The target is pyrroloquinoline quinone biosynthesis protein D from Thermomonosporaceae.

Target sequence: MTPESIPKRRTSVRARKFRGQLLVSIDEETFELSESAEFIFRGINGRRSVQEIGVLLAEKYAIPVDTAVEDVAELLDALARSDILEFPG

Starting nanobody, numbered sequentially rather than by an antibody scheme: QVQLVETGGGLVQPGGSLKLSCAASGSISSRDAMGWYRQAPGKQRELVATMMHLGVINSEDSVKGRFTISRDNAKNTVYLQMNSLKPEDTAVYYCNAVVKGDSTEDYWGQGTQVTVSS

All structures and binding outcomes described here are computational predictions, not experimental measurements.

The first trial makes the substitution N58L in the binder's CDR2 loop, and predicted affinity is compromised. N58 hydrogen-bonds to target E29 and rests against target F31. Leucine cannot form that side-chain bond, which may be a cost in this sequence context, but the variant has no reliable pose to confirm it. The starting design remains the running best.

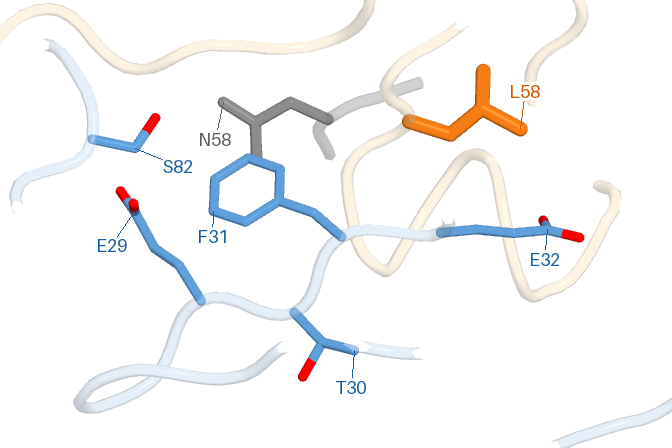
N58L near target E29, F31 and E32, with the old side chain in gray, the new one in orange and target residues in blue. Dashes in these pictures mark polar contacts in a single prediction; the discussion ignores those that don't recur across predictions.

The N58T variant, modelled in complex with the target, is seemingly a much weaker binder. It too cannot be placed with confidence. Threonine is polar, but it is short and branches close to the backbone, so it may reach neither target E29 nor F31 well.

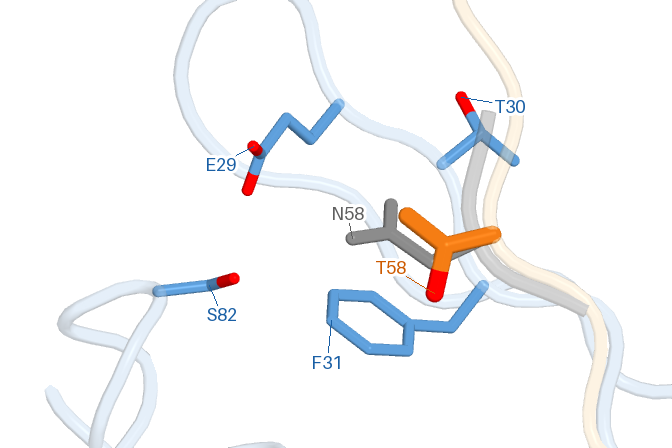
N58T beside target E29, T30 and F31.

Adding I57P to CDR2 is expected to make binding far weaker. I57 lies against target E32, and their backbones are hydrogen-bonded, as in paired β-strands. Proline lacks an amide hydrogen and restricts the backbone, so it plausibly disrupts this pairing. No dependable pose emerges.

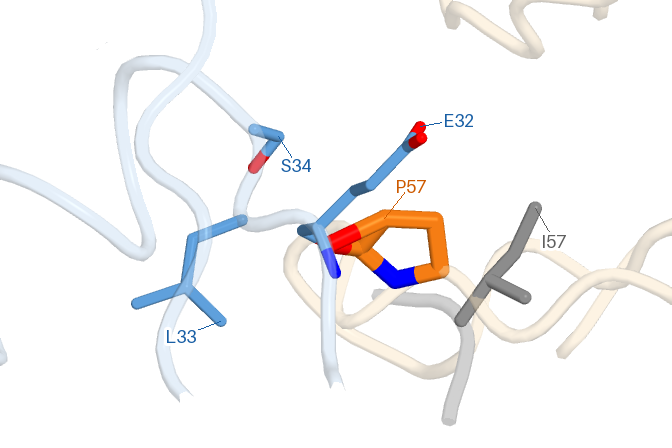
I57P alongside target E32, L33 and S34.

Should the binder carry L54P, also in CDR2, its predicted affinity falls sharply. L54 touches target D71 and makes a backbone hydrogen bond to target S34. The variant's placement is uncertain, but proline may distort the loop shape that these contacts require.

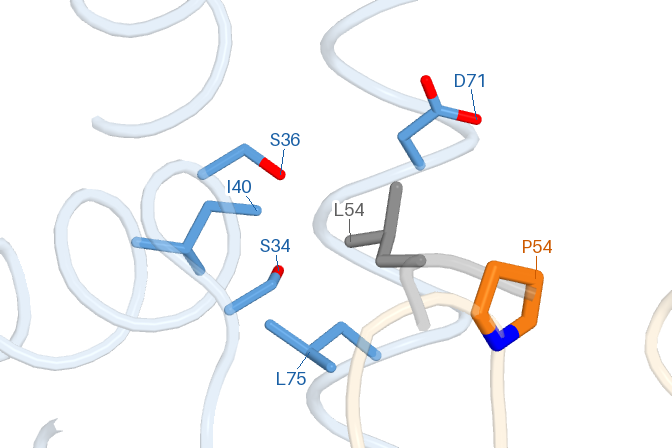
L54P near target S34, D71 and L75.

A variant combining S29T in CDR1 with N58L is set against the running best, and its computed binding is inferior. Binder position 29 makes no lasting contact with either side chain. L58 now pairs its backbone with target E32, the former partner of binder I57, while I57 moves onto target F31. Binder V56 loses target L33 and L75. The strand appears to slip out of register, giving up hydrophobic packing.

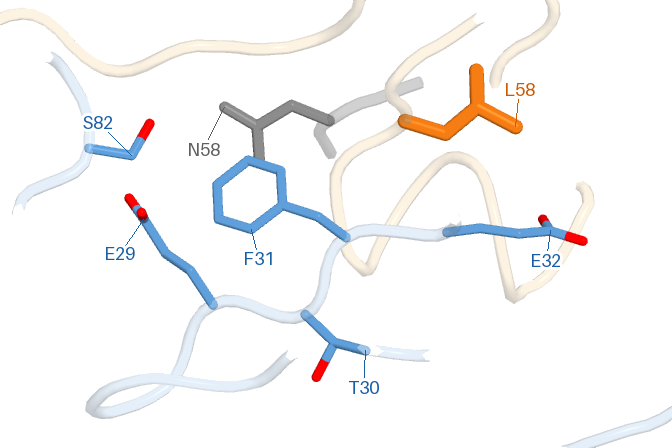
N58L in the double variant, with target E29, F31 and E32.

With I57Y, predicted affinity is severely compromised. Tyrosine could in principle keep the backbone bond to target E32, yet no trustworthy pose results. The side chain therefore seems to matter too: β-branched isoleucine may fit this stretch of strand better than a bulky ring.

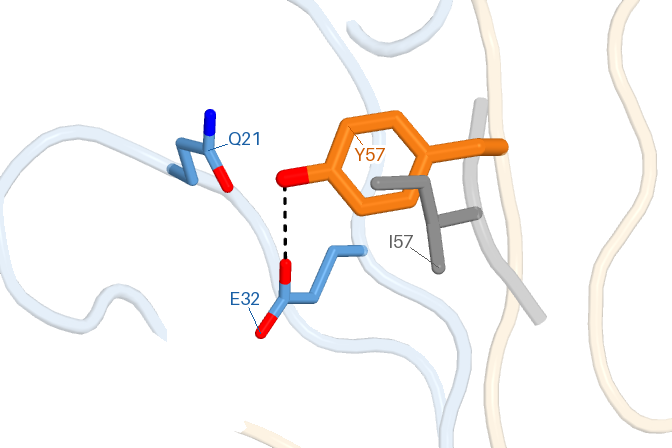
I57Y beside target Q21 and E32.

Modelled with the target, the L54G variant appears to bind far more weakly. Glycine removes the side chain that meets target D71 and may loosen the backbone that bonds to target S34, although the complex is too uncertain to inspect. Together with L54P, this suggests that the loop tolerates neither extreme of flexibility here.

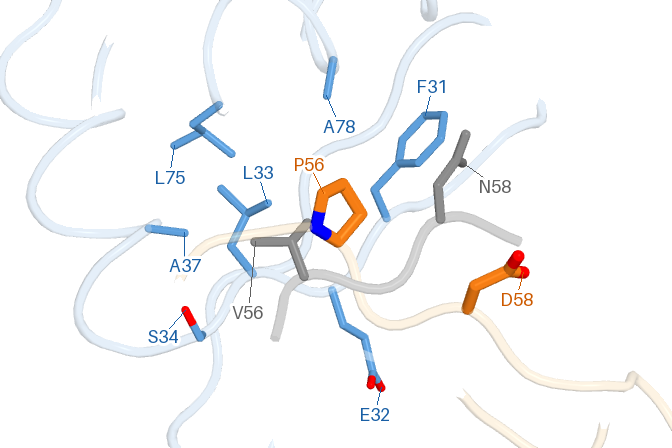
L54G near target S34, D71 and L75.

Adding V56P and N58D together should, by prediction, make binding much weaker. V56 in CDR2 occupies a hydrophobic patch formed by target F31, L33 and L75. Proline could deform the backbone there, while aspartate at 58 would bring a negative charge toward target E29. With two substitutions and no credible pose, their effects cannot be separated.

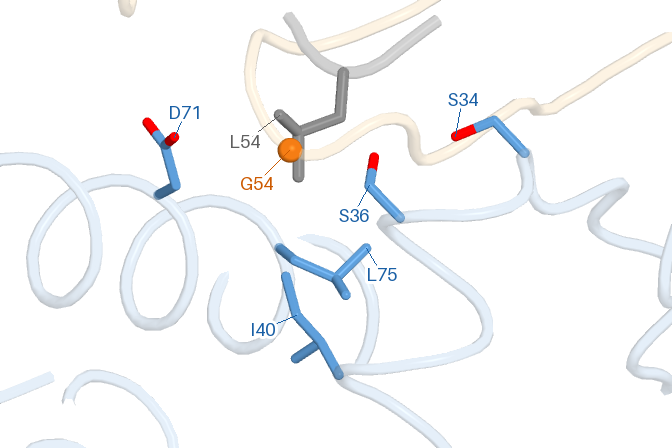
V56P and N58D with target F31, L33 and L75.

Should the binder carry R31T in CDR1 along with I57L, its computed affinity falls. R31 forms salt bridges with E70, D71 and E74 on a target helix, and threonine keeps none of them. The pose also shifts: L57 leaves the backbone pairing with target E32 and settles against target F31, A78 and L79. Either the lost charge or the displaced strand could be responsible.

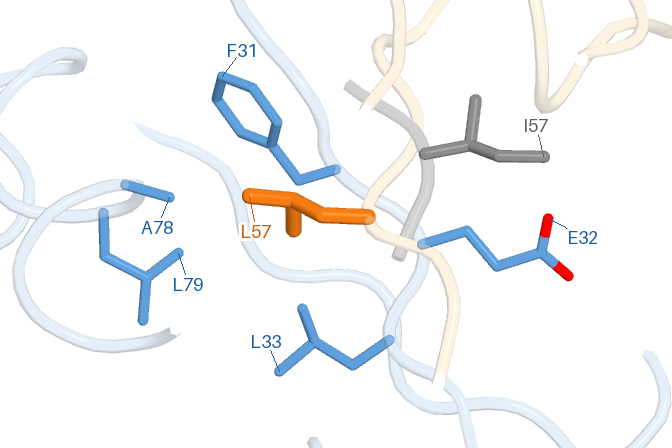
I57L among target F31, E32, A78 and L79.

The CDR2 variant M52L is set against the running best, and its predicted binding is superior. Both side chains contact target F31 and A78, so the contacts alone do not explain the gain. Leucine, being less flexible, may lose less freedom on entering the same hydrophobic site. M52L is carried forward.

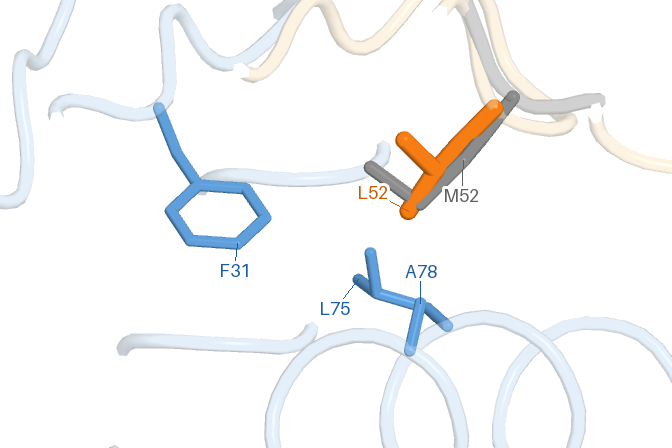
M52L beside target F31, L75 and A78.

Predicted affinity for V56H, made on this new background, is compromised. Histidine exchanges valine's contacts with target F31, L33 and L75 for hydrogen bonds to target E32 and S34. The binder shifts, and its R31 loses target E74 while its L54 loses target S34. The new polar bonds apparently do not repay what is given up.

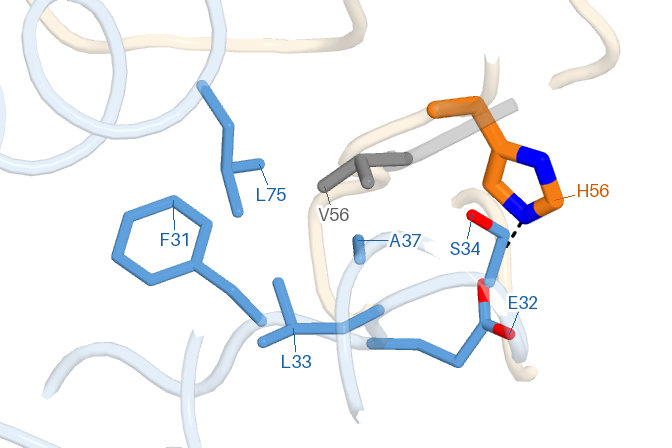
V56H with target F31, E32, L33, S34 and L75.

The H53I variant of CDR2, modelled in the complex, is seemingly a stronger binder. H53 hydrogen-bonds to target D71, whereas isoleucine lies against target E74 and L75. Nonpolar contact with this helix seems to outweigh the lost bond, even though binder L54 also parts from target D71 and binder K64 loses its salt bridge to target E32. H53I joins M52L in the running best.

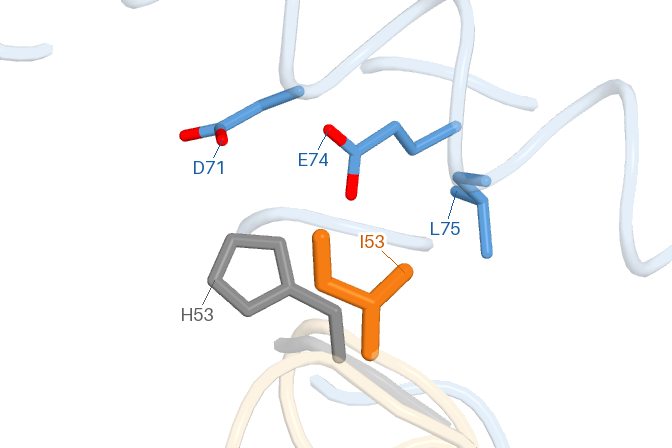
H53I beside target D71, E74 and L75.

Adding G55N and I57P to CDR2 is expected to weaken binding greatly. G55 only grazes target E32, while I57 pairs with its backbone. The variant has no well-defined pose. Proline at 57 was already very damaging alone and could account for the result, so little is learned about asparagine at 55.

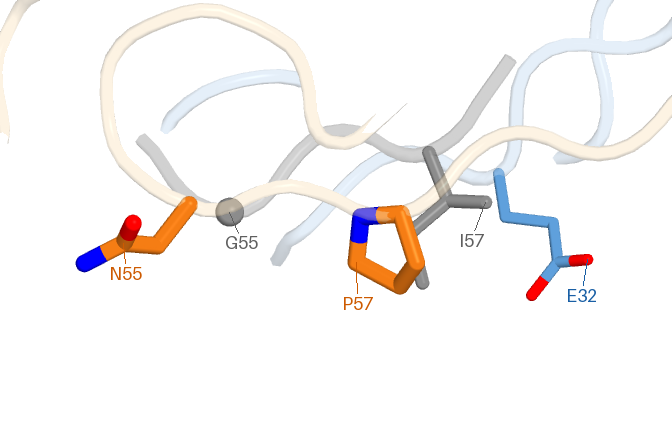
G55N and I57P near target E32, with the variant laid onto the earlier design's pose.

Should the binder carry V56T and S59D, both in CDR2, its predicted affinity drops steeply. Threonine resembles valine in shape but would bring a hydroxyl to target F31, L33 and L75. S59 pairs its backbone with target T30, and aspartate would add charge beside an already acidic strand. Both explanations remain tentative, since the variant cannot be reliably positioned.

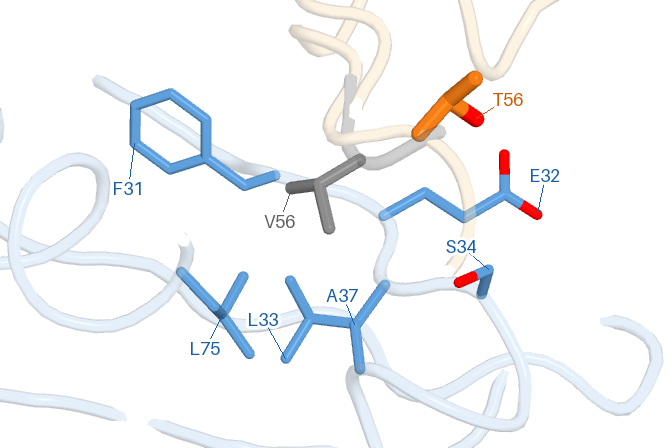
V56T among target F31, L33 and L75.

The reversion L52M is set against the running best, and its modelled binding is inferior. In this background leucine contacts target F31, and methionine reaches target A78 as well. The wider reach brings no predicted advantage, and the result agrees with the earlier preference for leucine. L52 stays.

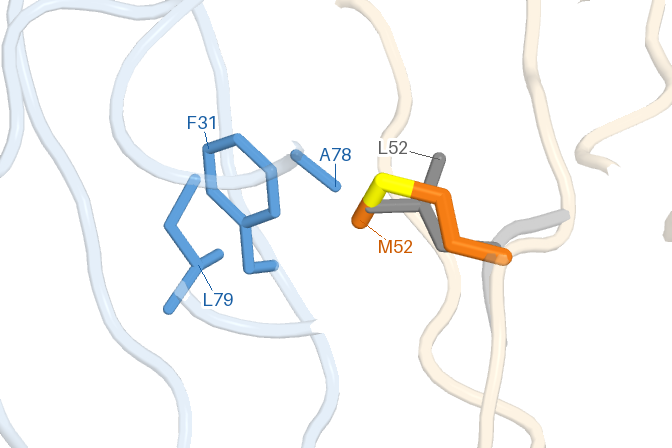
L52M near target F31, A78 and L79.

For I57P combined with S59T, computed affinity is heavily compromised. These positions hold the backbone bonds to target E32 and T30, respectively, and no convincing pose survives the change. Proline is again a sufficient explanation, leaving the effect of threonine unknown.

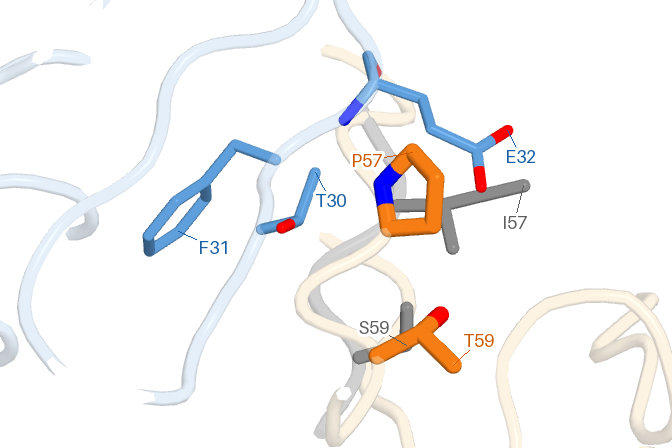
I57P and S59T along target T30, F31 and E32, with the variant superimposed on the earlier design's pose.

The variant with G55E and N58L, modelled in complex with the target, is seemingly a stronger binder. E55, like the glycine before it, only brushes target E32. L58 gives up the hydrogen bond to target E29 but stays against target F31. In the framework, binder D61 gains contact with target E29, and binder K64 recovers its salt bridge to target E32 and no longer sits near the like-charged target R16.

N58L was unfavorable in the starting design, so its effect may depend on G55E, on the substitutions at 52 and 53, or on both. No variant isolates the source of the gain. Both substitutions are carried forward.

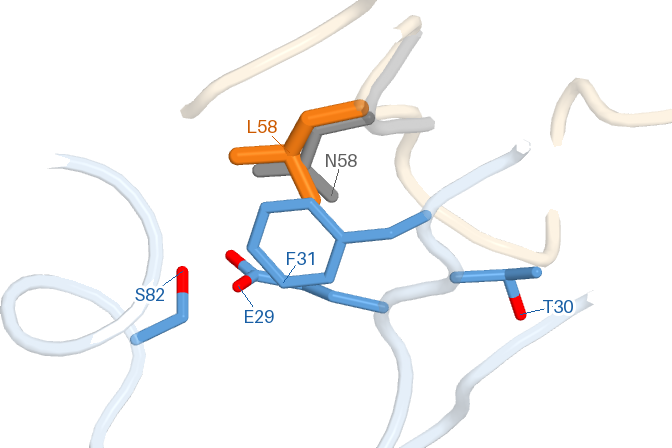
N58L in the variant that also carries G55E, with target E29, T30 and F31.

Adding E105R to CDR3 is predicted to leave binding about the same. Neither glutamate nor arginine makes a persistent contact with the target, which probably explains why even a charge reversal has so little effect. The running best keeps E105.

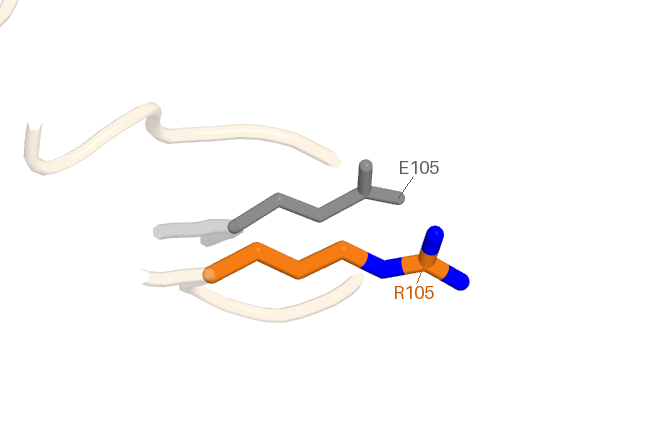
E105R, with no target residue close enough to be drawn.

Should the binder carry L58P, its expected affinity falls a long way. L58 contacts target F31 and sits between binder I57 and S59, both of which pair with the target's backbone. The variant yields no secure pose; proline probably bends this segment as well as removing leucine's packing. The substitution is not kept.

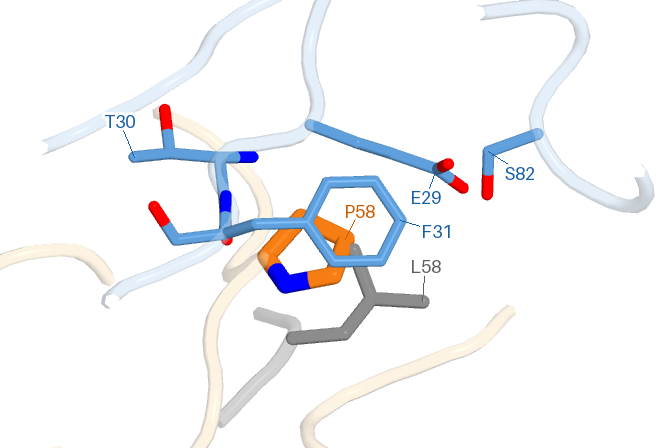
L58P near target E29, T30 and F31, with the variant overlaid on the earlier design's pose.

The best design overall carries M52L, H53I, G55E and N58L. It is predicted to bind far better than the starting nanobody, and its interface is modelled with confidence.

Final sequence: QVQLVETGGGLVQPGGSLKLSCAASGSISSRDAMGWYRQAPGKQRELVATMLILEVILSEDSVKGRFTISRDNAKNTVYLQMNSLKPEDTAVYYCNAVVKGDSTEDYWGQGTQVTVSS

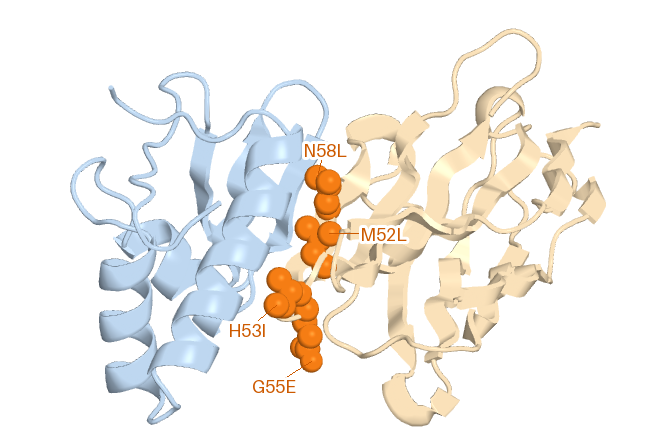
The final complex, with the target in pale blue, the binder in pale orange and the side chains that differ from the start as orange spheres.

Against this target, the predictions favor a binder whose CDR2 and adjoining framework run alongside the target's strand. Binder I57, S59 and D61 pair their backbones with target E32, T30 and E28, and binder L54 adds a backbone bond to target S34. Beside this pairing, they favor aliphatic side chains: leucine at 52 against target F31 and A78, isoleucine at 53 against the target helix at D71, E74 and L75, and valine at 56 among target F31, L33 and L75. Leucine at 58 also meets target F31, but is favored only in the design that also has L52, I53 and E55. Positive side chains complement the acidic surface, with binder R31 bridging to target E70, D71 and E74, and binder K64 to target E32.

The predictions argue against proline at binder positions 54, 57 and 58, glycine at 54, tyrosine at 57 and histidine at 56. With less certainty, because these changes appear only in pairs, they also disfavor losing R31, placing proline or threonine at 56, and putting aspartate at 58 or 59 beside the acidic strand. Throughout, they favor refining the nonpolar fit while keeping the strand in register.